The target was a mucin-binding protein from Lactobacillales.

Target sequence: KDGQKAIISFVDQTDGNKELTKVVESGKSGEPIGTSNYATRLKELTDKGYEVVTDEFAGPKTFDNDDKKDQTFTVTLRQGTEKITDPAKLNKKVSRTIKYEYADGETAGRPALKAPVTQEAAFTRTGERNRVTGVETFG

Starting antibody Fv, numbered sequentially along each chain: VH: EVQLQQSGPELVKPGASVKISCKASGYTFTKYWMNWVKQSHGKNLEWIGLIYPGNGNTRYNQKFKGKATLTVDKSSRTAYMELLSLTSEDSAVYYCARLLYWPGPMDVWGAGTTVTVSS VL: DIQMTQTTSSLSASLGDRVTISCRASQDIGFLLHWYQQKPDGTVNLLIFYINSLHSGVPSRFSGSGSGTDYSLTISNLEQEDIATYFCQQGKDLPPTFGGGTKLEIK

Computed backbone of the complex, before any changes:
Amino acid sequence: KDGQKAIISFVDQTDGNKELTKVVESGKSGEPIGTSNYATRLKELTDKGYEVVTDEFAGPKTFDNDDKKDQTFTVTLRQGTEKITDPAKLNKKVSRTIKYEYADGETAGRPALKAPVTQEAAFTRTGERNRVTGVETFG
Amino acid sequence: EVQLQQSGPELVKPGASVKISCKASGYTFTKYWMNWVKQSHGKNLEWIGLIYPGNGNTRYNQKFKGKATLTVDKSSRTAYMELLSLTSEDSAVYYCARLLYWPGPMDVWGAGTTVTVSS
Amino acid sequence: DIQMTQTTSSLSASLGDRVTISCRASQDIGFLLHWYQQKPDGTVNLLIFYINSLHSGVPSRFSGSGSGTDYSLTISNLEQEDIATYFCQQGKDLPPTFGGGTKLEIK
Repeated sequence: KDGQKAIISFVDQTDGNKELTKVVESGKSGEPIGTSNYATRLKELTDKGYEVVTDEFAGPKTFDNDDKKDQTFTVTLRQGTEKITDPAKLNKKVSRTIKYEYADGETAGRPALKAPVTQEAAFTRTGERNRVTGVETFG
Repeated sequence: EVQLQQSGPELVKPGASVKISCKASGYTFTKYWMNWVKQSHGKNLEWIGLIYPGNGNTRYNQKFKGKATLTVDKSSRTAYMELLSLTSEDSAVYYCARLLYWPGPMDVWGAGTTVTVSS
Repeated sequence: DIQMTQTTSSLSASLGDRVTISCRASQDIGFLLHWYQQKPDGTVNLLIFYINSLHSGVPSRFSGSGSGTDYSLTISNLEQEDIATYFCQQGKDLPPTFGGGTKLEIK
């Protein structure tokens, strides 16, 4: 039978299972389902930084003979991440300046207050970069 | 973490059969195809076949039809390969490997099971 | 079946070198080409899938290229841990088939 369809939907688990795209493979009943459109689309998504979580279309499949219902498959992906290794982004210094003033704000006729003091602290953090969006997050 | 734990080494006589196992953990066993691969003398890799644990469907390399039988036990999350009528040519390391997506790579491999067929 | 050929069976290089391993298919396999690393203890790891996509956790010194029938794996800045045998594999047709492997040794 001509005109059988397999519908493969690609969804983004990181973004609420939003459908990224879908492809159709077409053929005849009893024939193997071709993978050309599926493979091309999957390559495009992995090039953009997506990672496969589950794939219902994995492995070879054949078209059924059910004219009333297309075969459907969901490929679930997530947005990939990578660790940030740049020392400039992981090692941070913070500072604060302590200034002294009288409680009422008046300085006339009073002893000189202590000069401002700068305190610095250094700390190390971890970070990840989203491979799809480029967004960096630090812990 | 995804892991495939294979049964230990087998020493068998010509003409006998052997059944080796591959226990999966860290993922939904019934949702991924499982491949089996033969490595002869530490070099040549040959695909034996694959099985979908969700329904037991199999595909075999024509070269291994009649030699290998693939099965699964869903309750124990274990895939099995039985090799029949062993000869010295069946001496090899046998790997199980998960197929991540179609068409795609074998992303997690077991450590291998050495089968030695000796007279 | 599609035959995969790695004409170099063994390769020696020095630490820090750039090494290229070649793989040829008997017919056009498009982008359905994967690379695996087999450590001396027999452990097999996926390195690269779809010609040039790095598997999770694989160092960026590994890269892949090619099209049609000719493919390459490149290791830049070779490290001691890269001692292994490298296999290409086509995923276009059943049965999937592997190259004969290229054993990498460090001088």

All structures and binding outcomes here are predictions from modeled interfaces, and none was measured.

## Design 1: VL Y50E

The starting Fv was the first template. It could not be placed reliably on the target, so the contacts of VL Y50, in CDR-L2, were unknown. Under Y50E, the predicted affinity moved downward, and the template was kept. The variant's placement was also uncertain. Trading a broad aromatic ring for a negative charge may have cost packing surface.

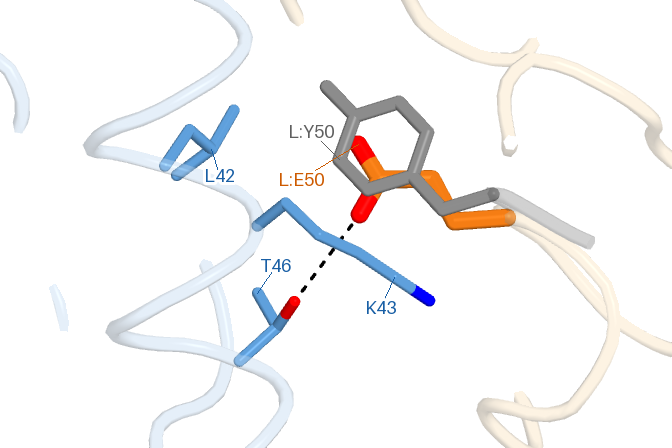
VL Y50E near target L42, K43 and T46, with the old side chain in gray, the new one in orange and target residues in blue. Only one of the repeated predictions is pictured each time, with dashes for its possible hydrogen bonds; the description keeps to bonds found in a majority of the models.

## Design 2: VL L32G/N52R

These mutations removed a leucine side chain from CDR-L1 and put a long, positive one into CDR-L2. Neither old residue had known partners. For the L32G/N52R variant, predicted binding deteriorated, and both were dropped. No dependable pose emerged, and the loss could not be assigned to either mutation alone.

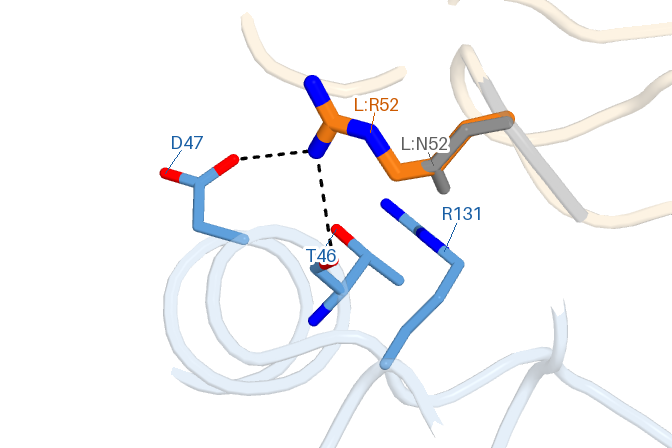
VL N52R near target T46, D47 and R131, with the old binder superimposed on the new pose.

## Design 3: VH P103G

Glycine replaced VH P103, a CDR-H3 residue whose contacts were unresolved. The thing to know about P103G is that it weakened the modeled interaction, so the template stood. The binding mode remained unclear. Glycine loosens the backbone and offers no side chain in return, which may have been the cost.

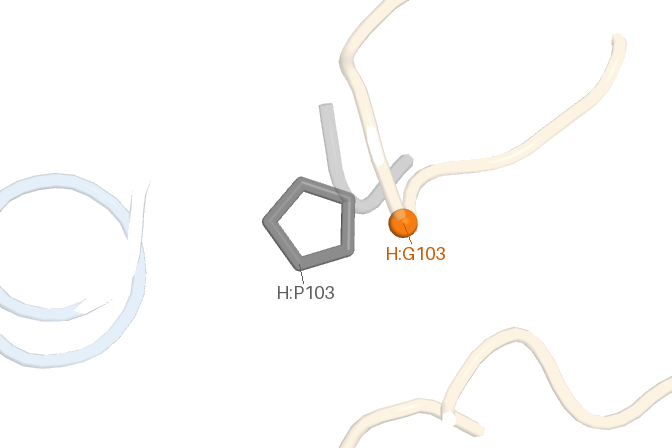
VH P103G, with the old binder superimposed on the new pose and no target residue close enough to draw.

## Design 4: VL F31Y

This mutation added a hydroxyl to VL F31 in CDR-L1, a ring with no established partner. Under F31Y, the computed affinity fell, and phenylalanine stayed. A buried hydroxyl is costly without a hydrogen bond, but the structure was too uncertain to show whether that applied.

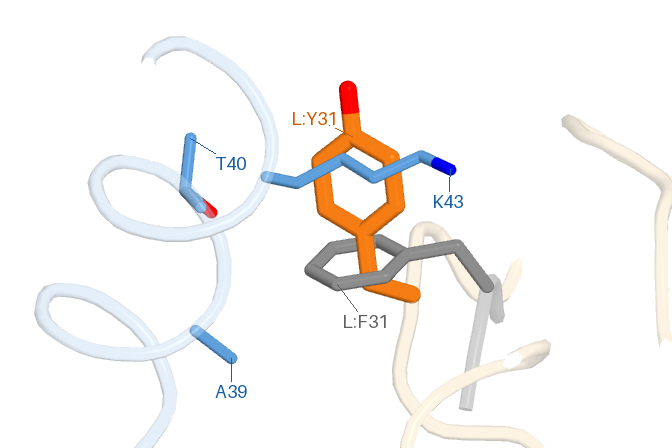
VL F31Y near target A39, T40 and K43.

## Design 5: VH W33Q

VH W33 in CDR-H1, whose contacts could not be read from the template, became a flexible, polar glutamine. For the W33Q variant, binding was predicted to worsen, and it was set aside. The Fv still had no settled position. Losing the large, flat indole was a plausible cause.

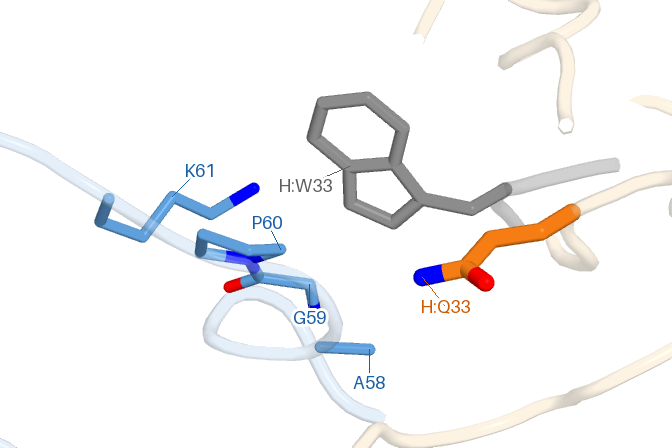
VH W33Q near target A58, G59, P60 and K61.

## Design 6: VL F49L

VL F49, a framework residue just before CDR-L2, had no assignable contacts. Leucine kept the position hydrophobic but removed the ring. F49L weakened the predicted interaction and was not carried forward. Without a trustworthy pose, one could only infer that size or shape mattered here as well as hydrophobicity.

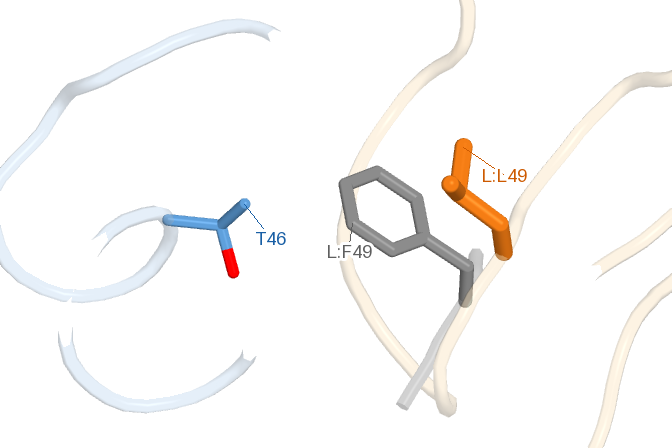
VL F49L beside target T46.

## Design 7: VL Y50P

VL Y50, its partners still unknown, was changed to proline. Under Y50P, the expected affinity declined, leaving the template in place. The complex remained poorly defined. Proline may have distorted CDR-L2, but both it and glutamate lack tyrosine's aromatic ring, which suggested a shared explanation.

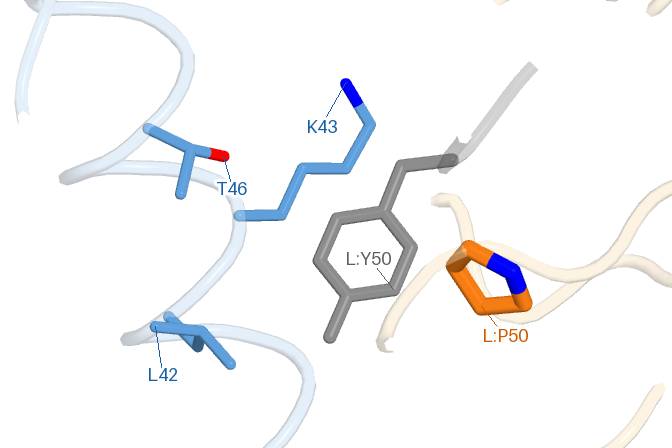
VL Y50P near target L42, K43 and T46.

## Design 8: VH W33T/VL S53E

This design put a small threonine in CDR-H1 and a negative charge in CDR-L2, at positions with no defined contacts. For the W33T/S53E variant, modeled binding deteriorated, and neither mutation was kept. Its placement was unreliable. The result fitted a need for tryptophan at VH 33, although the glutamate could also have contributed.

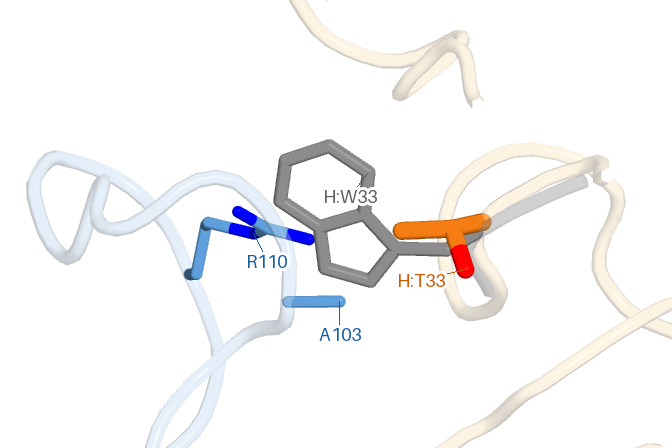
VH W33T near target A103 and R110, with the old binder superimposed on the new pose.

## Design 9: VH W33F

Phenylalanine offered a smaller aromatic ring in place of VH W33, whose contacts remained undetermined. W33F was predicted to weaken the interaction, so tryptophan was retained. Again no clear pose formed. Glutamine, threonine and phenylalanine all lack the indole, so its breadth or the placement of its NH may have mattered.

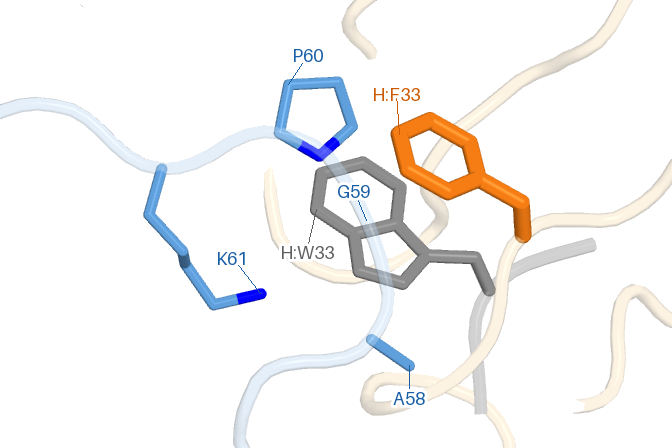
VH W33F near target A58, G59, P60 and K61.

## Design 10: VH Y101K

Lysine replaced VH Y101 in CDR-H3, another aromatic residue without identifiable partners. Under Y101K, the predicted affinity moved downward, and the starting Fv remained the template. The model gave no firm contacts to explain this, though a flexible, charged chain is generally a poor substitute for a ring that packs.

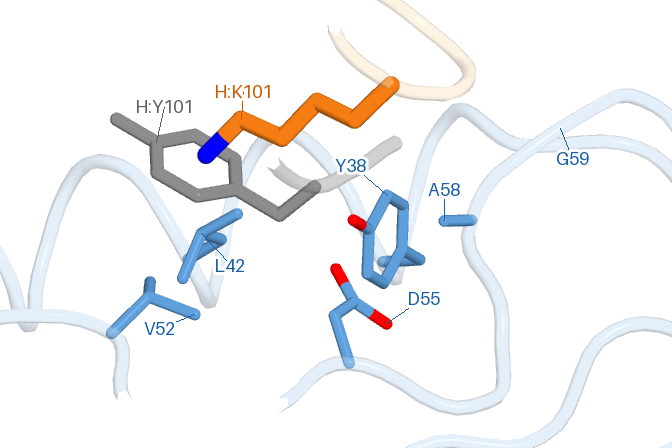
VH Y101K near target Y38, L42, V52, D55, A58 and G59.

## Design 11: VH Y32H/P103H

Histidines replaced VH Y32 in CDR-H1 and VH P103 in CDR-H3, neither of which had known contacts. For the Y32H/P103H variant, predicted binding improved greatly, and it became the template.

The Fv now had a well-defined pose. VH H32 packed against target T54 in a strand, while VH H103 packed against and hydrogen-bonded to target T35 in a loop. Histidine's compact, polar ring plausibly suited these threonines, which present both a methyl and a hydroxyl. The earlier loss with P103G suggested that merely removing proline was not enough. Neither histidine was tested alone, so the credit belonged to the pair.

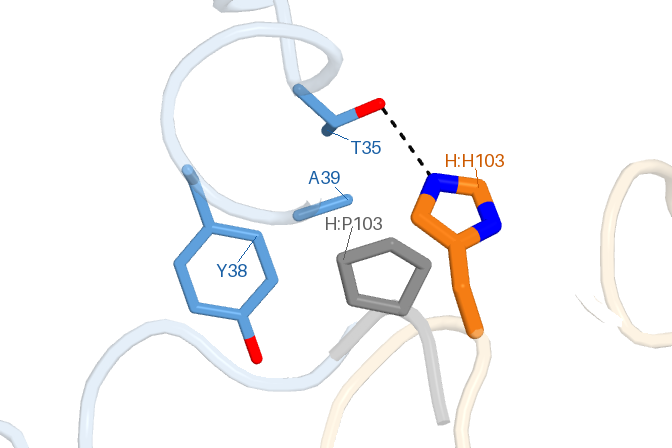
VH P103H near target T35, Y38 and A39.

## Design 12: VL S53N

In the new template, VL S53 in CDR-L2 only grazed T46 and D47 on the target's helix. The thing to know about S53N is that it strengthened the predicted interaction, and it joined the histidines in the template.

VL N53 hydrogen-bonded to target T46 and D47 and packed against T46. Its longer, neutral amide, both a donor and an acceptor, probably reached groups that serine could not engage. Glutamate here might instead be repelled by target D47, although S53E was only tried alongside VH W33T.

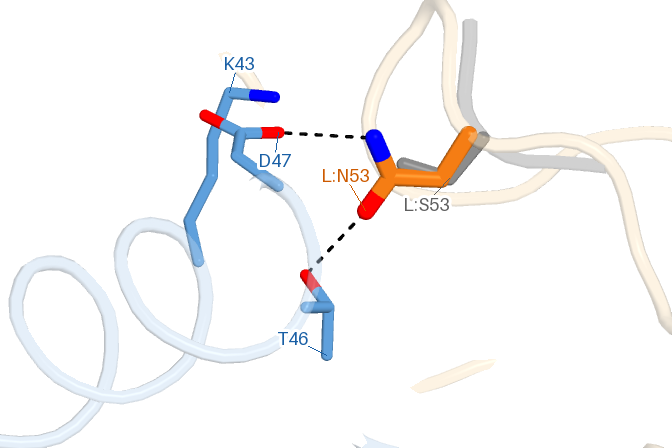
VL S53N near target K43, T46 and D47.

## Design 13: VH Y101F

VH Y101 packed against target L42 on the helix and V52 and D55 on the strand. Phenylalanine removed only its hydroxyl. Under Y101F, the computed affinity moved upward, and this design became the template.

VH F101 kept the same partners, while neighboring VH L100 lost its packing against target V52. The contacts therefore did not explain the gain. A wholly nonpolar ring may have been easier to bury against leucine and valine, which would also fit the loss with lysine.

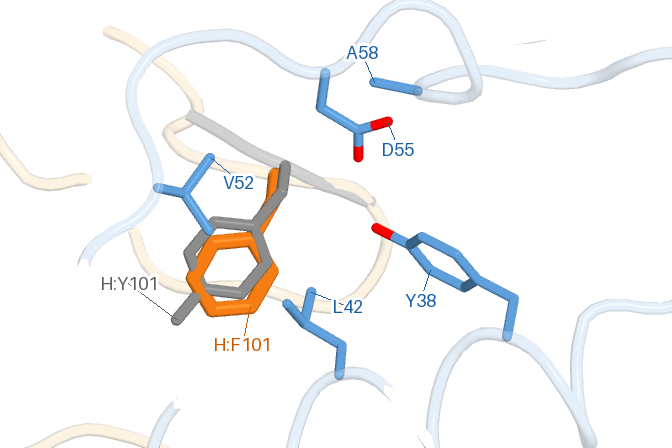
VH Y101F near target Y38, L42, V52, D55 and A58.

## Design 14: VH L100P/F101I

These mutations changed adjacent CDR-H3 residues. VH L100 lightly brushed target V52 and D55, and VH F101 packed against target L42, V52 and D55. For the L100P/F101I variant, predicted binding deteriorated sharply, and the template was kept.

The model no longer placed the Fv reliably. Proline may have reshaped the loop, and the shorter, branched isoleucine may have failed to fill the ring's space. The two effects could not be separated.

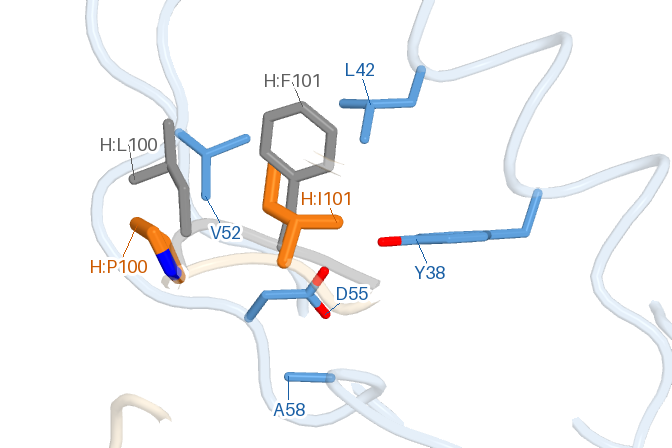
VH L100P/F101I near target Y38, L42, V52, D55 and A58.

## What the target favored

Design 13 was the best overall, carrying VH Y32H/Y101F/P103H and VL S53N. It had a confidently modeled interface and was predicted to bind far better than the starting Fv.

Final sequence: VH: EVQLQQSGPELVKPGASVKISCKASGYTFTKHWMNWVKQSHGKNLEWIGLIYPGNGNTRYNQKFKGKATLTVDKSSRTAYMELLSLTSEDSAVYYCARLLFWHGPMDVWGAGTTVTVSS VL: DIQMTQTTSSLSASLGDRVTISCRASQDIGFLLHWYQQKPDGTVNLLIFYINNLHSGVPSRFSGSGSGTDYSLTISNLEQEDIATYFCQQGKDLPPTFGGGTKLEIK

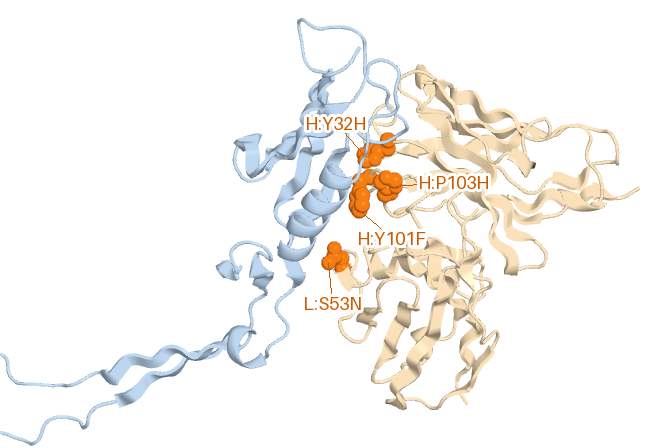
The whole final complex, with the target in pale blue, the binder in pale orange and the side chains that differ from the start as orange spheres.

On the VH side, the predictions favored rings along the target's strand and loops. The histidines were best kept together: H32 packed on target T54, as did VH K31, and hydrogen-bonded to the backbone of target V53, while H103 engaged target T35. Position 101 suited a nonpolar aromatic against target L42, V52 and D55. VH W33 and W102 both covered target A58, G59 and P60, with VH R59 also against P60. W33 hydrogen-bonded to the backbone of target A58, which may explain why phenylalanine fell short. W102, never varied, packed on target Y38 and used its own backbone to hydrogen-bond to target Y38 and D55.

On the VL side, the predictions favored aromatics and neutral amides along the target's helix. F31 lay against target A39, T40 and K43, F49 against T46, and Y50 against L42 and K43, with a backbone hydrogen bond to K43. VL N52 also hydrogen-bonded to target K43, and VL N53 to target T46 and D47.

The predictions argued against replacing VH W33, VL F49 or VL Y50, adding a hydroxyl at VL 31, or placing lysine at VH 101 or glycine at VH 103. VL L32G/N52R was also disfavored, as a pair. All of those comparisons lacked a reliable pose, so their structural explanations remained tentative. The firmest warning was against VH L100P/F101I, which disrupted a well-defined predicted interface.